Refining a Helical Minibinder for a STAS/SEC14 Domain, Mutation by Mutation

The target is a STAS/SEC14 domain-containing protein from Microscilla, and the chain used here may be only one domain of it. The binder is a minibinder, a small helical protein of 94 residues. All structures and binding changes described here come from a structure prediction model's view of the interface; none was measured in the lab.

Target sequence: MLQELFNSDFCTISFNKSQQNIQIAWQTPPVAIENQDFKDSLSQLVLVIEAYQPVSLIINAEYFNFTIEPELQEWYQQNIITKYLEANIKKIGIIKPQDFVTGLSMEQMFKAVVSSGKISLSFFNDIDAVNDWLNEQEIAA

Starting design: SEEEELLEKALKALEKAMKKFKKGEVTPEDIEEVQEALQELIEERIKRDPVFAYLYEFLEKARGGSPKQVLEAYFLVLSTLDPASRERLRAIRQ

The starting design lays three of its helices against the target. From binder helix 3, Y54, F58 and K61 face a helical stretch of the target that includes F100, L104, E107, Q108 and K111. K61 does two jobs there, resting on F100 and L104 while forming a salt bridge with E107. From binder helix 4, E72 touches the target's V101, L76 sits among P70, L104, S105 and Q108, S79 lies on P70, and T80 hydrogen-bonds to Q108. Binder helix 5 brings three arginines to an acidic patch: R86 pairs with the target's E74, R90 with E71 and R93 with E69. The site is therefore mixed, with greasy residues beside acidic and polar ones. Each mutant below is compared with the baseline, the best design so far, which at first is this one.

Engineered into the baseline, the T80V mutation is predicted to loosen binding to the target by a large margin. T80, in binder helix 4, hydrogen-bonds to the target's Q108 and also lies against it. With valine, the model no longer settles on a trustworthy arrangement of the two proteins, so no new contacts can be read. Threonine and valine are close in size, but valine's side chain cannot hydrogen-bond, and the loss of that bond to Q108 is a likely reason for the drop. The baseline stays as it was.

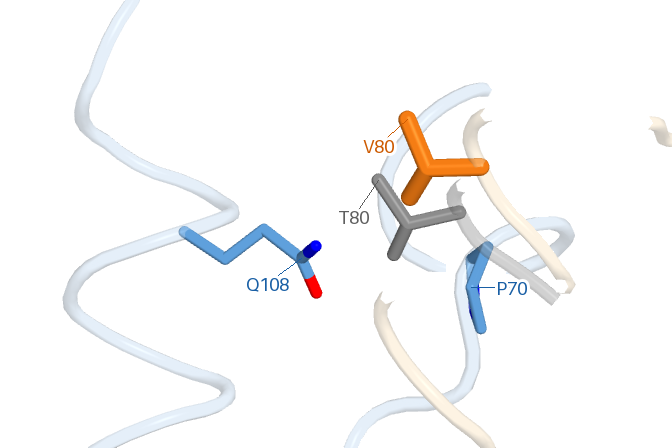
T80V, with the old side chain in gray, the new one in orange and the target's P70 and Q108 in blue. Each close-up shows one of several predicted models, with close polar atoms joined by dashes; the discussion ignores those that don't recur across predictions.

From what the model says, F58H likely diminishes binding, and plainly so. F58, in binder helix 3, packs against the target's L104, E107 and Q108. Histidine keeps its place beside L104 and Q108 and adds a hydrogen bond to Q108, but its contact with E107 is gone. Elsewhere, the binder's R86 gains contact with P70, while Y54 loses its own hydrogen bond to Q108. Histidine is smaller and more polar than phenylalanine, and one new hydrogen bond probably does not repay the contacts given up. The baseline is unchanged.

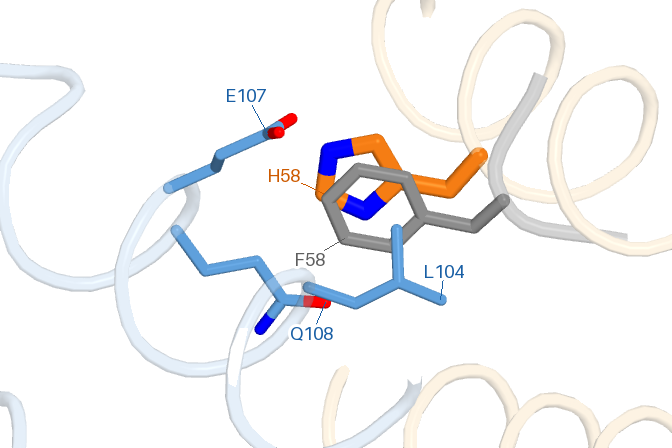
F58H beside the target's L104, E107 and Q108.

The next mutant carries two mutations, Q69G and R90T, and my guess is that together they weaken binding, a plain loss by the model's prediction. Q69, in binder helix 4, only grazes the target's V101, whereas R90, in helix 5, holds a salt bridge with E71. Neither replacement is placed with confidence. Glycine has no side chain to offer V101, and threonine has no charge to offer E71, so either change could contribute. Because they were made together, the loss cannot be assigned to one of them. The baseline is kept.

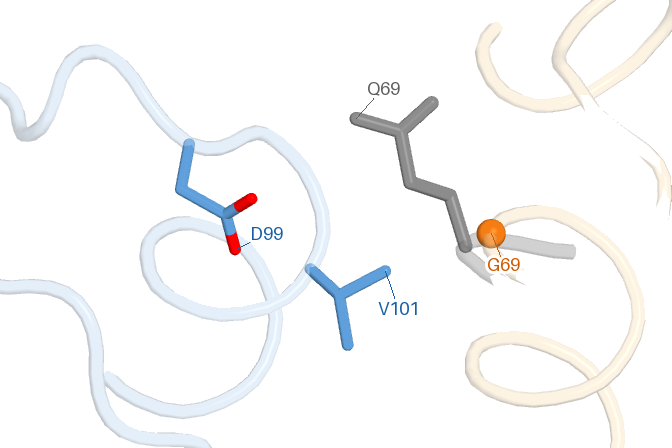
Q69G, from the double mutant with R90T, near the target's D99 and V101.

Regarding the target, the variant with L55V and A73M is predicted to be a much worse binder than the baseline. In the baseline, L55 in binder helix 3 makes slight contact with the target's Q108, and A73 in helix 4 does the same with V101 and L104. The prediction for the double mutant is too uncertain to show where the new side chains go. Valine is smaller than leucine and methionine is much larger than alanine, so a change of size at the edge of the interface may be to blame, but the contacts do not explain so large a drop, nor do they say which mutation matters more. Neither is carried forward.

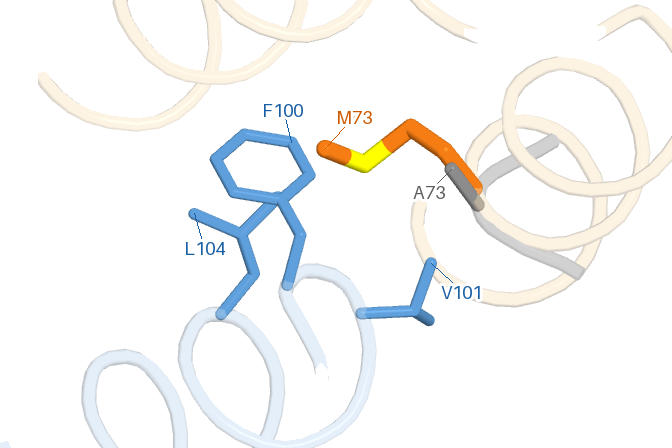
A73M, from the double mutant with L55V, near the target's F100, V101 and L104.

Put simply, K61G is predicted to make this binder stick to the target much less tightly. K61, in binder helix 3, packs on the target's F100 and L104 and forms a salt bridge with E107. Glycine has neither the length to cover the two greasy residues nor the charge to answer the glutamate, and the model finds no dependable pose for the mutant. Losing both contributions at once is the likely cause. The baseline still has K61.

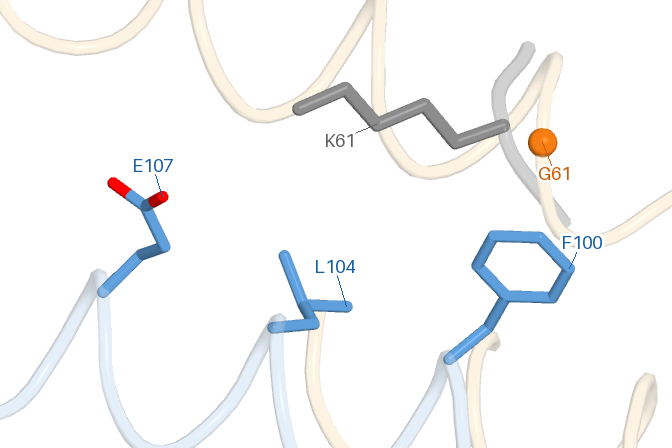
K61G, with the target's F100, L104 and E107.

The way I see it, K61Y is a loss for binding, and a large one by the model's prediction. The lysine it replaces is the same one that rests on the target's F100 and L104 and pairs with E107. Tyrosine brings back bulk and an aromatic ring, which might have suited F100, yet the binding arrangement again becomes uncertain. Tyrosine is normally uncharged, so it cannot replace the salt bridge, and that probably counts for more than the added surface. The baseline does not change.

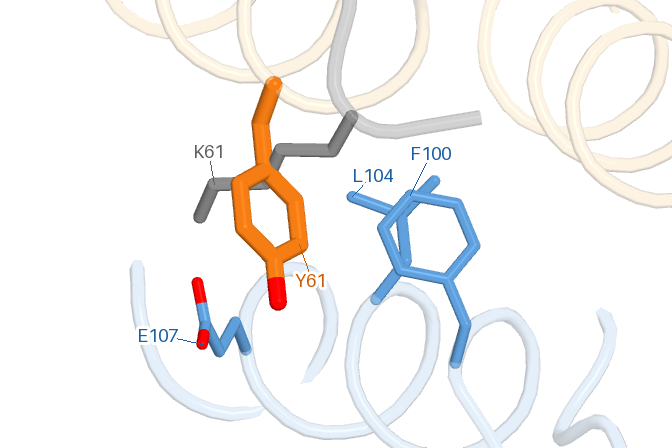
K61Y, with the target's F100, L104 and E107.

Engineered into the baseline, the Q69F mutation is predicted to loosen binding to the target greatly. In the baseline, Q69 in binder helix 4 only just reaches the target's V101. A phenylalanine here might be expected to find greasy company in V101 and nearby F100, but the model gives no reliable placement for it. A likely reason is size: a rigid ring may not fit where a slimmer, flexible glutamine does. Q69 remains in the baseline.

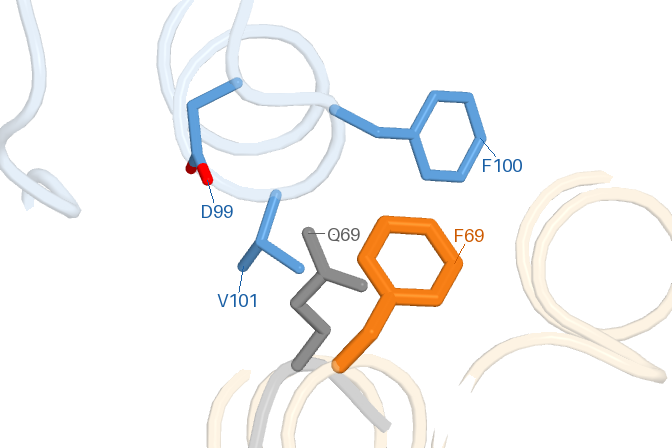
Q69F, near the target's D99, F100 and V101.

From what the model says, K61N likely diminishes binding by a large margin. Asparagine is polar, but it is shorter than lysine and carries no charge. The baseline's packing on the target's F100 and L104 and its salt bridge with E107 have no visible substitute, since the mutant's pose cannot be trusted. Polarity alone, it seems, is not enough at this position; the missing positive charge is the likeliest reason. The baseline keeps its lysine.

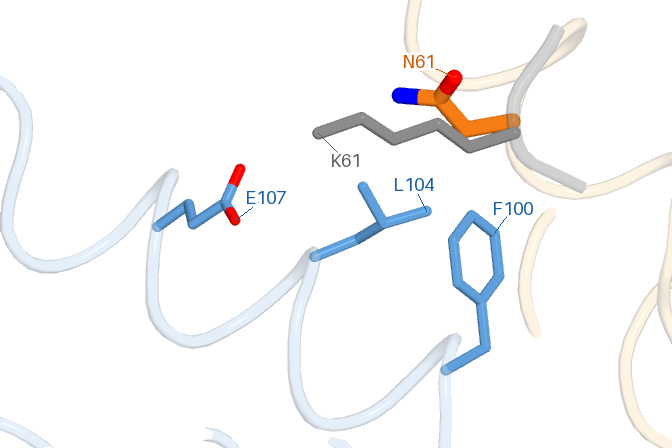
K61N, with the target's F100, L104 and E107.

For Q69Y, my guess is that it weakens binding, with the predicted loss again a large one. Tyrosine has much the same bulk as phenylalanine, plus a hydroxyl group that could in principle form a hydrogen bond. The baseline glutamine's light touch on the target's V101 is replaced by nothing that can be read with confidence. The hydroxyl does not rescue the mutant, which fits the idea that a large ring is the difficulty here. The baseline stands.

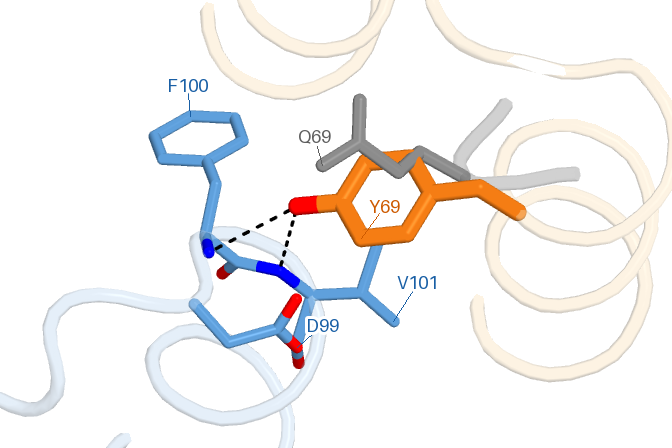
Q69Y, near the target's D99, F100 and V101.

Regarding the target, the S79G variant is predicted to be a better binder than the baseline. S79, in binder helix 4, lies against the target's P70; glycine leaves only a faint contact there. Other contacts shift too. The binder's Q69 now packs on F100 and V101, while Y54 loses its hydrogen bond to Q108, K61 its contact with F100 and L76 its contact with L104. E72 also comes near the target's E69, a pairing of like charges that should be slightly unfavorable. The gain does not come from glycine's own contacts; perhaps the smaller residue lets the helix settle differently against the target. S79G is carried forward into the new baseline.

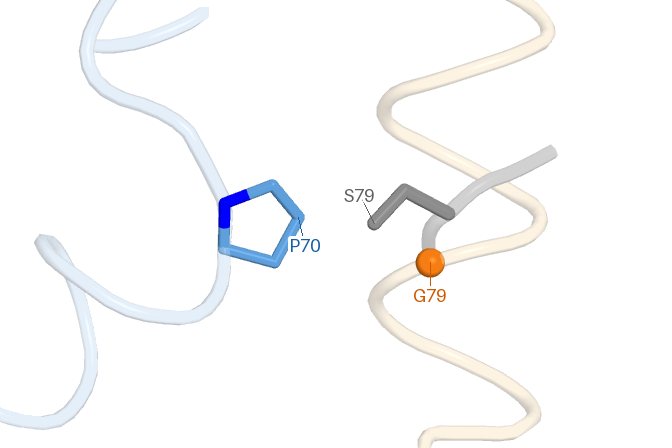
S79G, beside the target's P70.

Put simply, F75Y is predicted to make this binder stick to the target just as before. F75, in binder helix 4, has no steady contact with the target. Tyrosine reaches E69, packing on it and hydrogen-bonding to it, and E72 is no longer close to that same glutamate. Against this, the hydrogen bond from L76's backbone to the target's Q108 disappears, as does R86's packing on E71. These gains and losses probably offset one another. The baseline keeps F75.

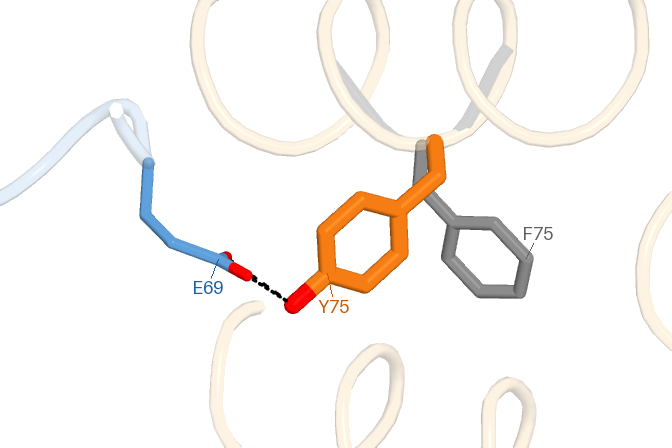
F75Y, beside the target's E69.

The way I see it, F58Q is a gain for binding, and a plain one by the model's prediction. In the current baseline, F58 packs on the target's L104 and Q108. Glutamine still packs on L104, and its side chain also hydrogen-bonds to the backbone of L104 and to E107 and Q108. Around it, the binder's K61 and A62 now pack on F100, though K61 leaves L104 and L76 leaves P70, and E72 is no longer crowded against E69. The likely reason is that a flexible polar side chain suits these polar partners better than a greasy ring. Histidine, also polar, was predicted to do worse here, but it gained only one hydrogen bond, and it was tried before S79G. F58Q joins the baseline.

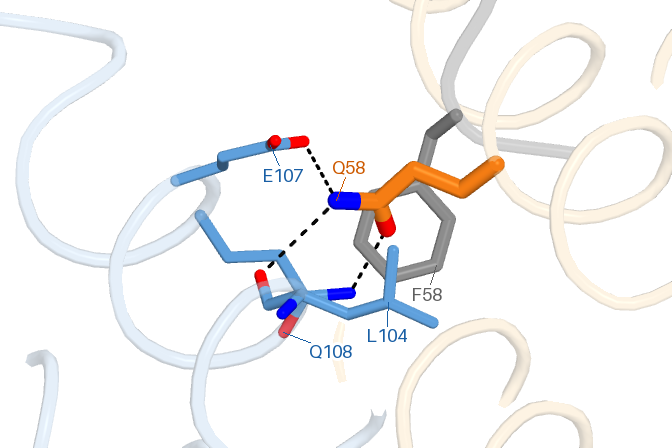
F58Q, with the target's L104, E107 and Q108.

Engineered into the baseline, the K61L mutation is predicted to loosen binding to the target by a large margin. This time the new side chain can be seen clearly. Leucine keeps the lysine's packing on the target's F100 and even adds contact with L104, but the salt bridge with E107 is gone. Since the greasy contact survives, the missing charge is the most likely reason for the loss. That reading also agrees with the glycine, tyrosine and asparagine mutants, all of which lack a positive charge. K61 stays in the baseline.

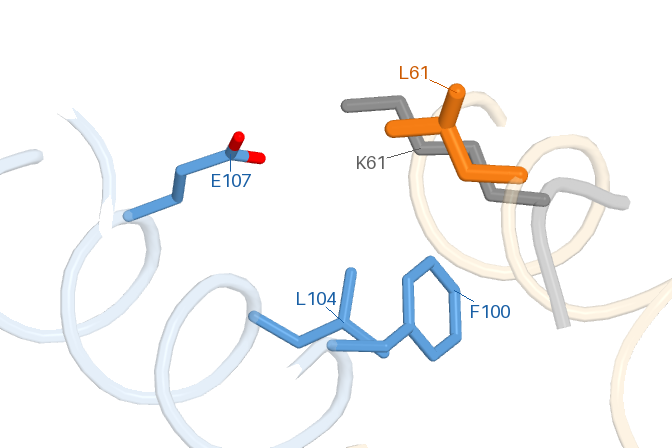
K61L, with the target's F100, L104 and E107.

From what the model says, L76F likely diminishes binding, and severely. L76, in binder helix 4, now packs on the target's T67 and S105, while its backbone hydrogen-bonds to Q108. With phenylalanine, no pose can be relied on. The new residue is just as greasy but bulkier, so the likely trouble is a lack of room between the helix and the target. The baseline retains L76.

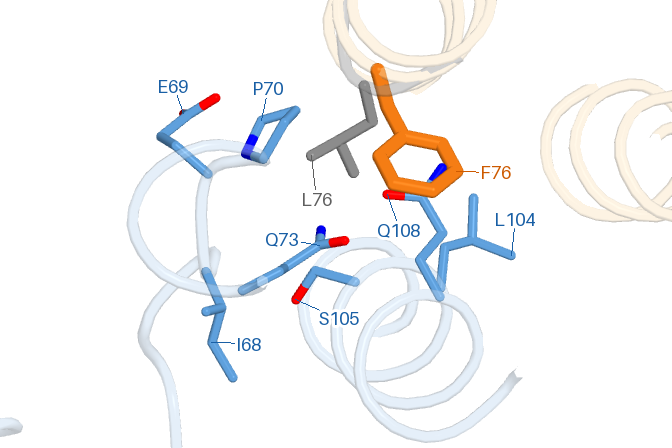
L76F laid onto the earlier design's pose, with the target's I68, E69, P70, Q73, L104, S105 and Q108.

The next mutant pairs K61R with G65K, and my guess is that the two together strengthen binding, a plain gain by the model's prediction. At position 61, in binder helix 3, arginine does what lysine did, packing on the target's F100 and forming a salt bridge with E107. At position 65, in a loop, glycine has no steady contact with the target, whereas lysine packs on F100. The extra cover over F100 is a likely source of the gain, but neither mutation was tried alone, so the credit remains shared. Both enter the baseline.

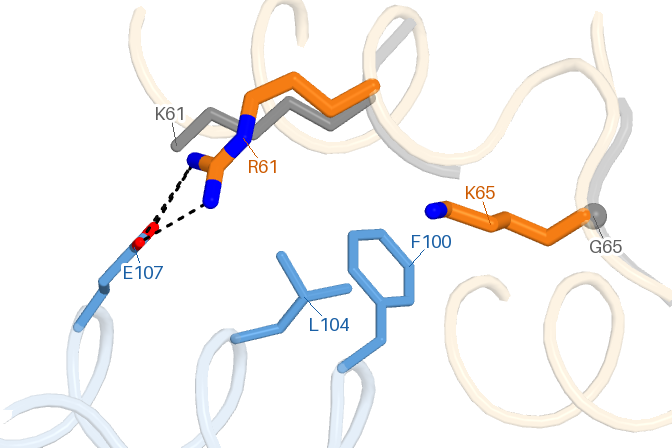
K61R and G65K, with the target's F100, L104 and E107.

Regarding the target, the R90Y variant is predicted to be about as good a binder as the baseline. R90, in binder helix 5, forms a salt bridge with the target's E71, and tyrosine only skims that residue. Losing a salt bridge without a clear penalty suggests that this one contributes little in the present design, perhaps because it sits at the edge, with R86 also packing on E71. The baseline keeps R90.

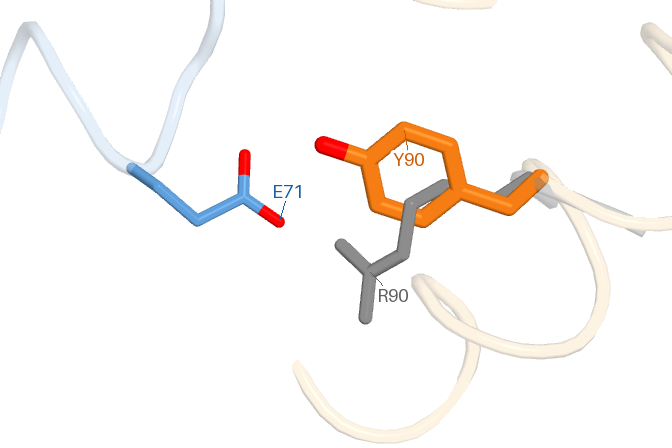
R90Y, beside the target's E71.

The best design overall is therefore the baseline as it now stands: the starting sequence with S79G, F58Q, K61R and G65K. It is predicted to bind far better than the starting design, and the model is confident of its interface.

Final design: SEEEELLEKALKALEKAMKKFKKGEVTPEDIEEVQEALQELIEERIKRDPVFAYLYEQLERARGKSPKQVLEAYFLVLGTLDPASRERLRAIRQ

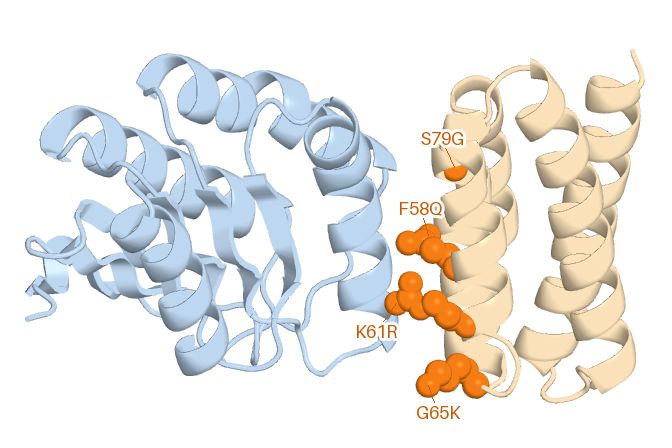
The whole final complex, with the target in pale blue, the binder in pale orange and the side chains that differ from the starting design as orange spheres.

What does this target want from a binder? The predictions favor, first, a positive charge at position 61, facing the target's E107 and long enough to lie on F100. Lysine and arginine both fill that role, while glycine, asparagine, tyrosine and leucine, all uncharged, are each predicted to cost a great deal. At position 58 they favor glutamine, which hydrogen-bonds around L104, E107 and Q108 while still packing on L104; phenylalanine is predicted to do less well, and histidine fell below phenylalanine in the earlier design.

In binder helix 4, they favor threonine at position 80, where it hydrogen-bonds to Q108, and advise against valine. Position 76 suits leucine, not the bulkier phenylalanine. Position 69 suits glutamine, which ends up packed on V101, and large aromatic rings are best avoided there; glycine is doubtful, having been tried only alongside R90T. At position 79, near P70, glycine is preferred to serine, for reasons the contacts only partly show.

Some positions remain less certain. Lysine at position 65 adds cover over F100, but its worth apart from K61R is unknown. L55 and A73 are safer left alone, though which of their two mutations did the harm is not settled. Positions 75 and 90 appear tolerant, at least of tyrosine. R86 and R93, which form salt bridges with E74 and E69, were never varied, so keeping them is sensible, but their importance is untested. Overall, the predictions favor positive charge opposite the target's glutamates, hydrogen-bonding side chains around Q108, and modest, well-fitted bulk near F100, V101 and L104. They warn against giving up charge for grease, or forcing large rings into helix 4 where it meets the target.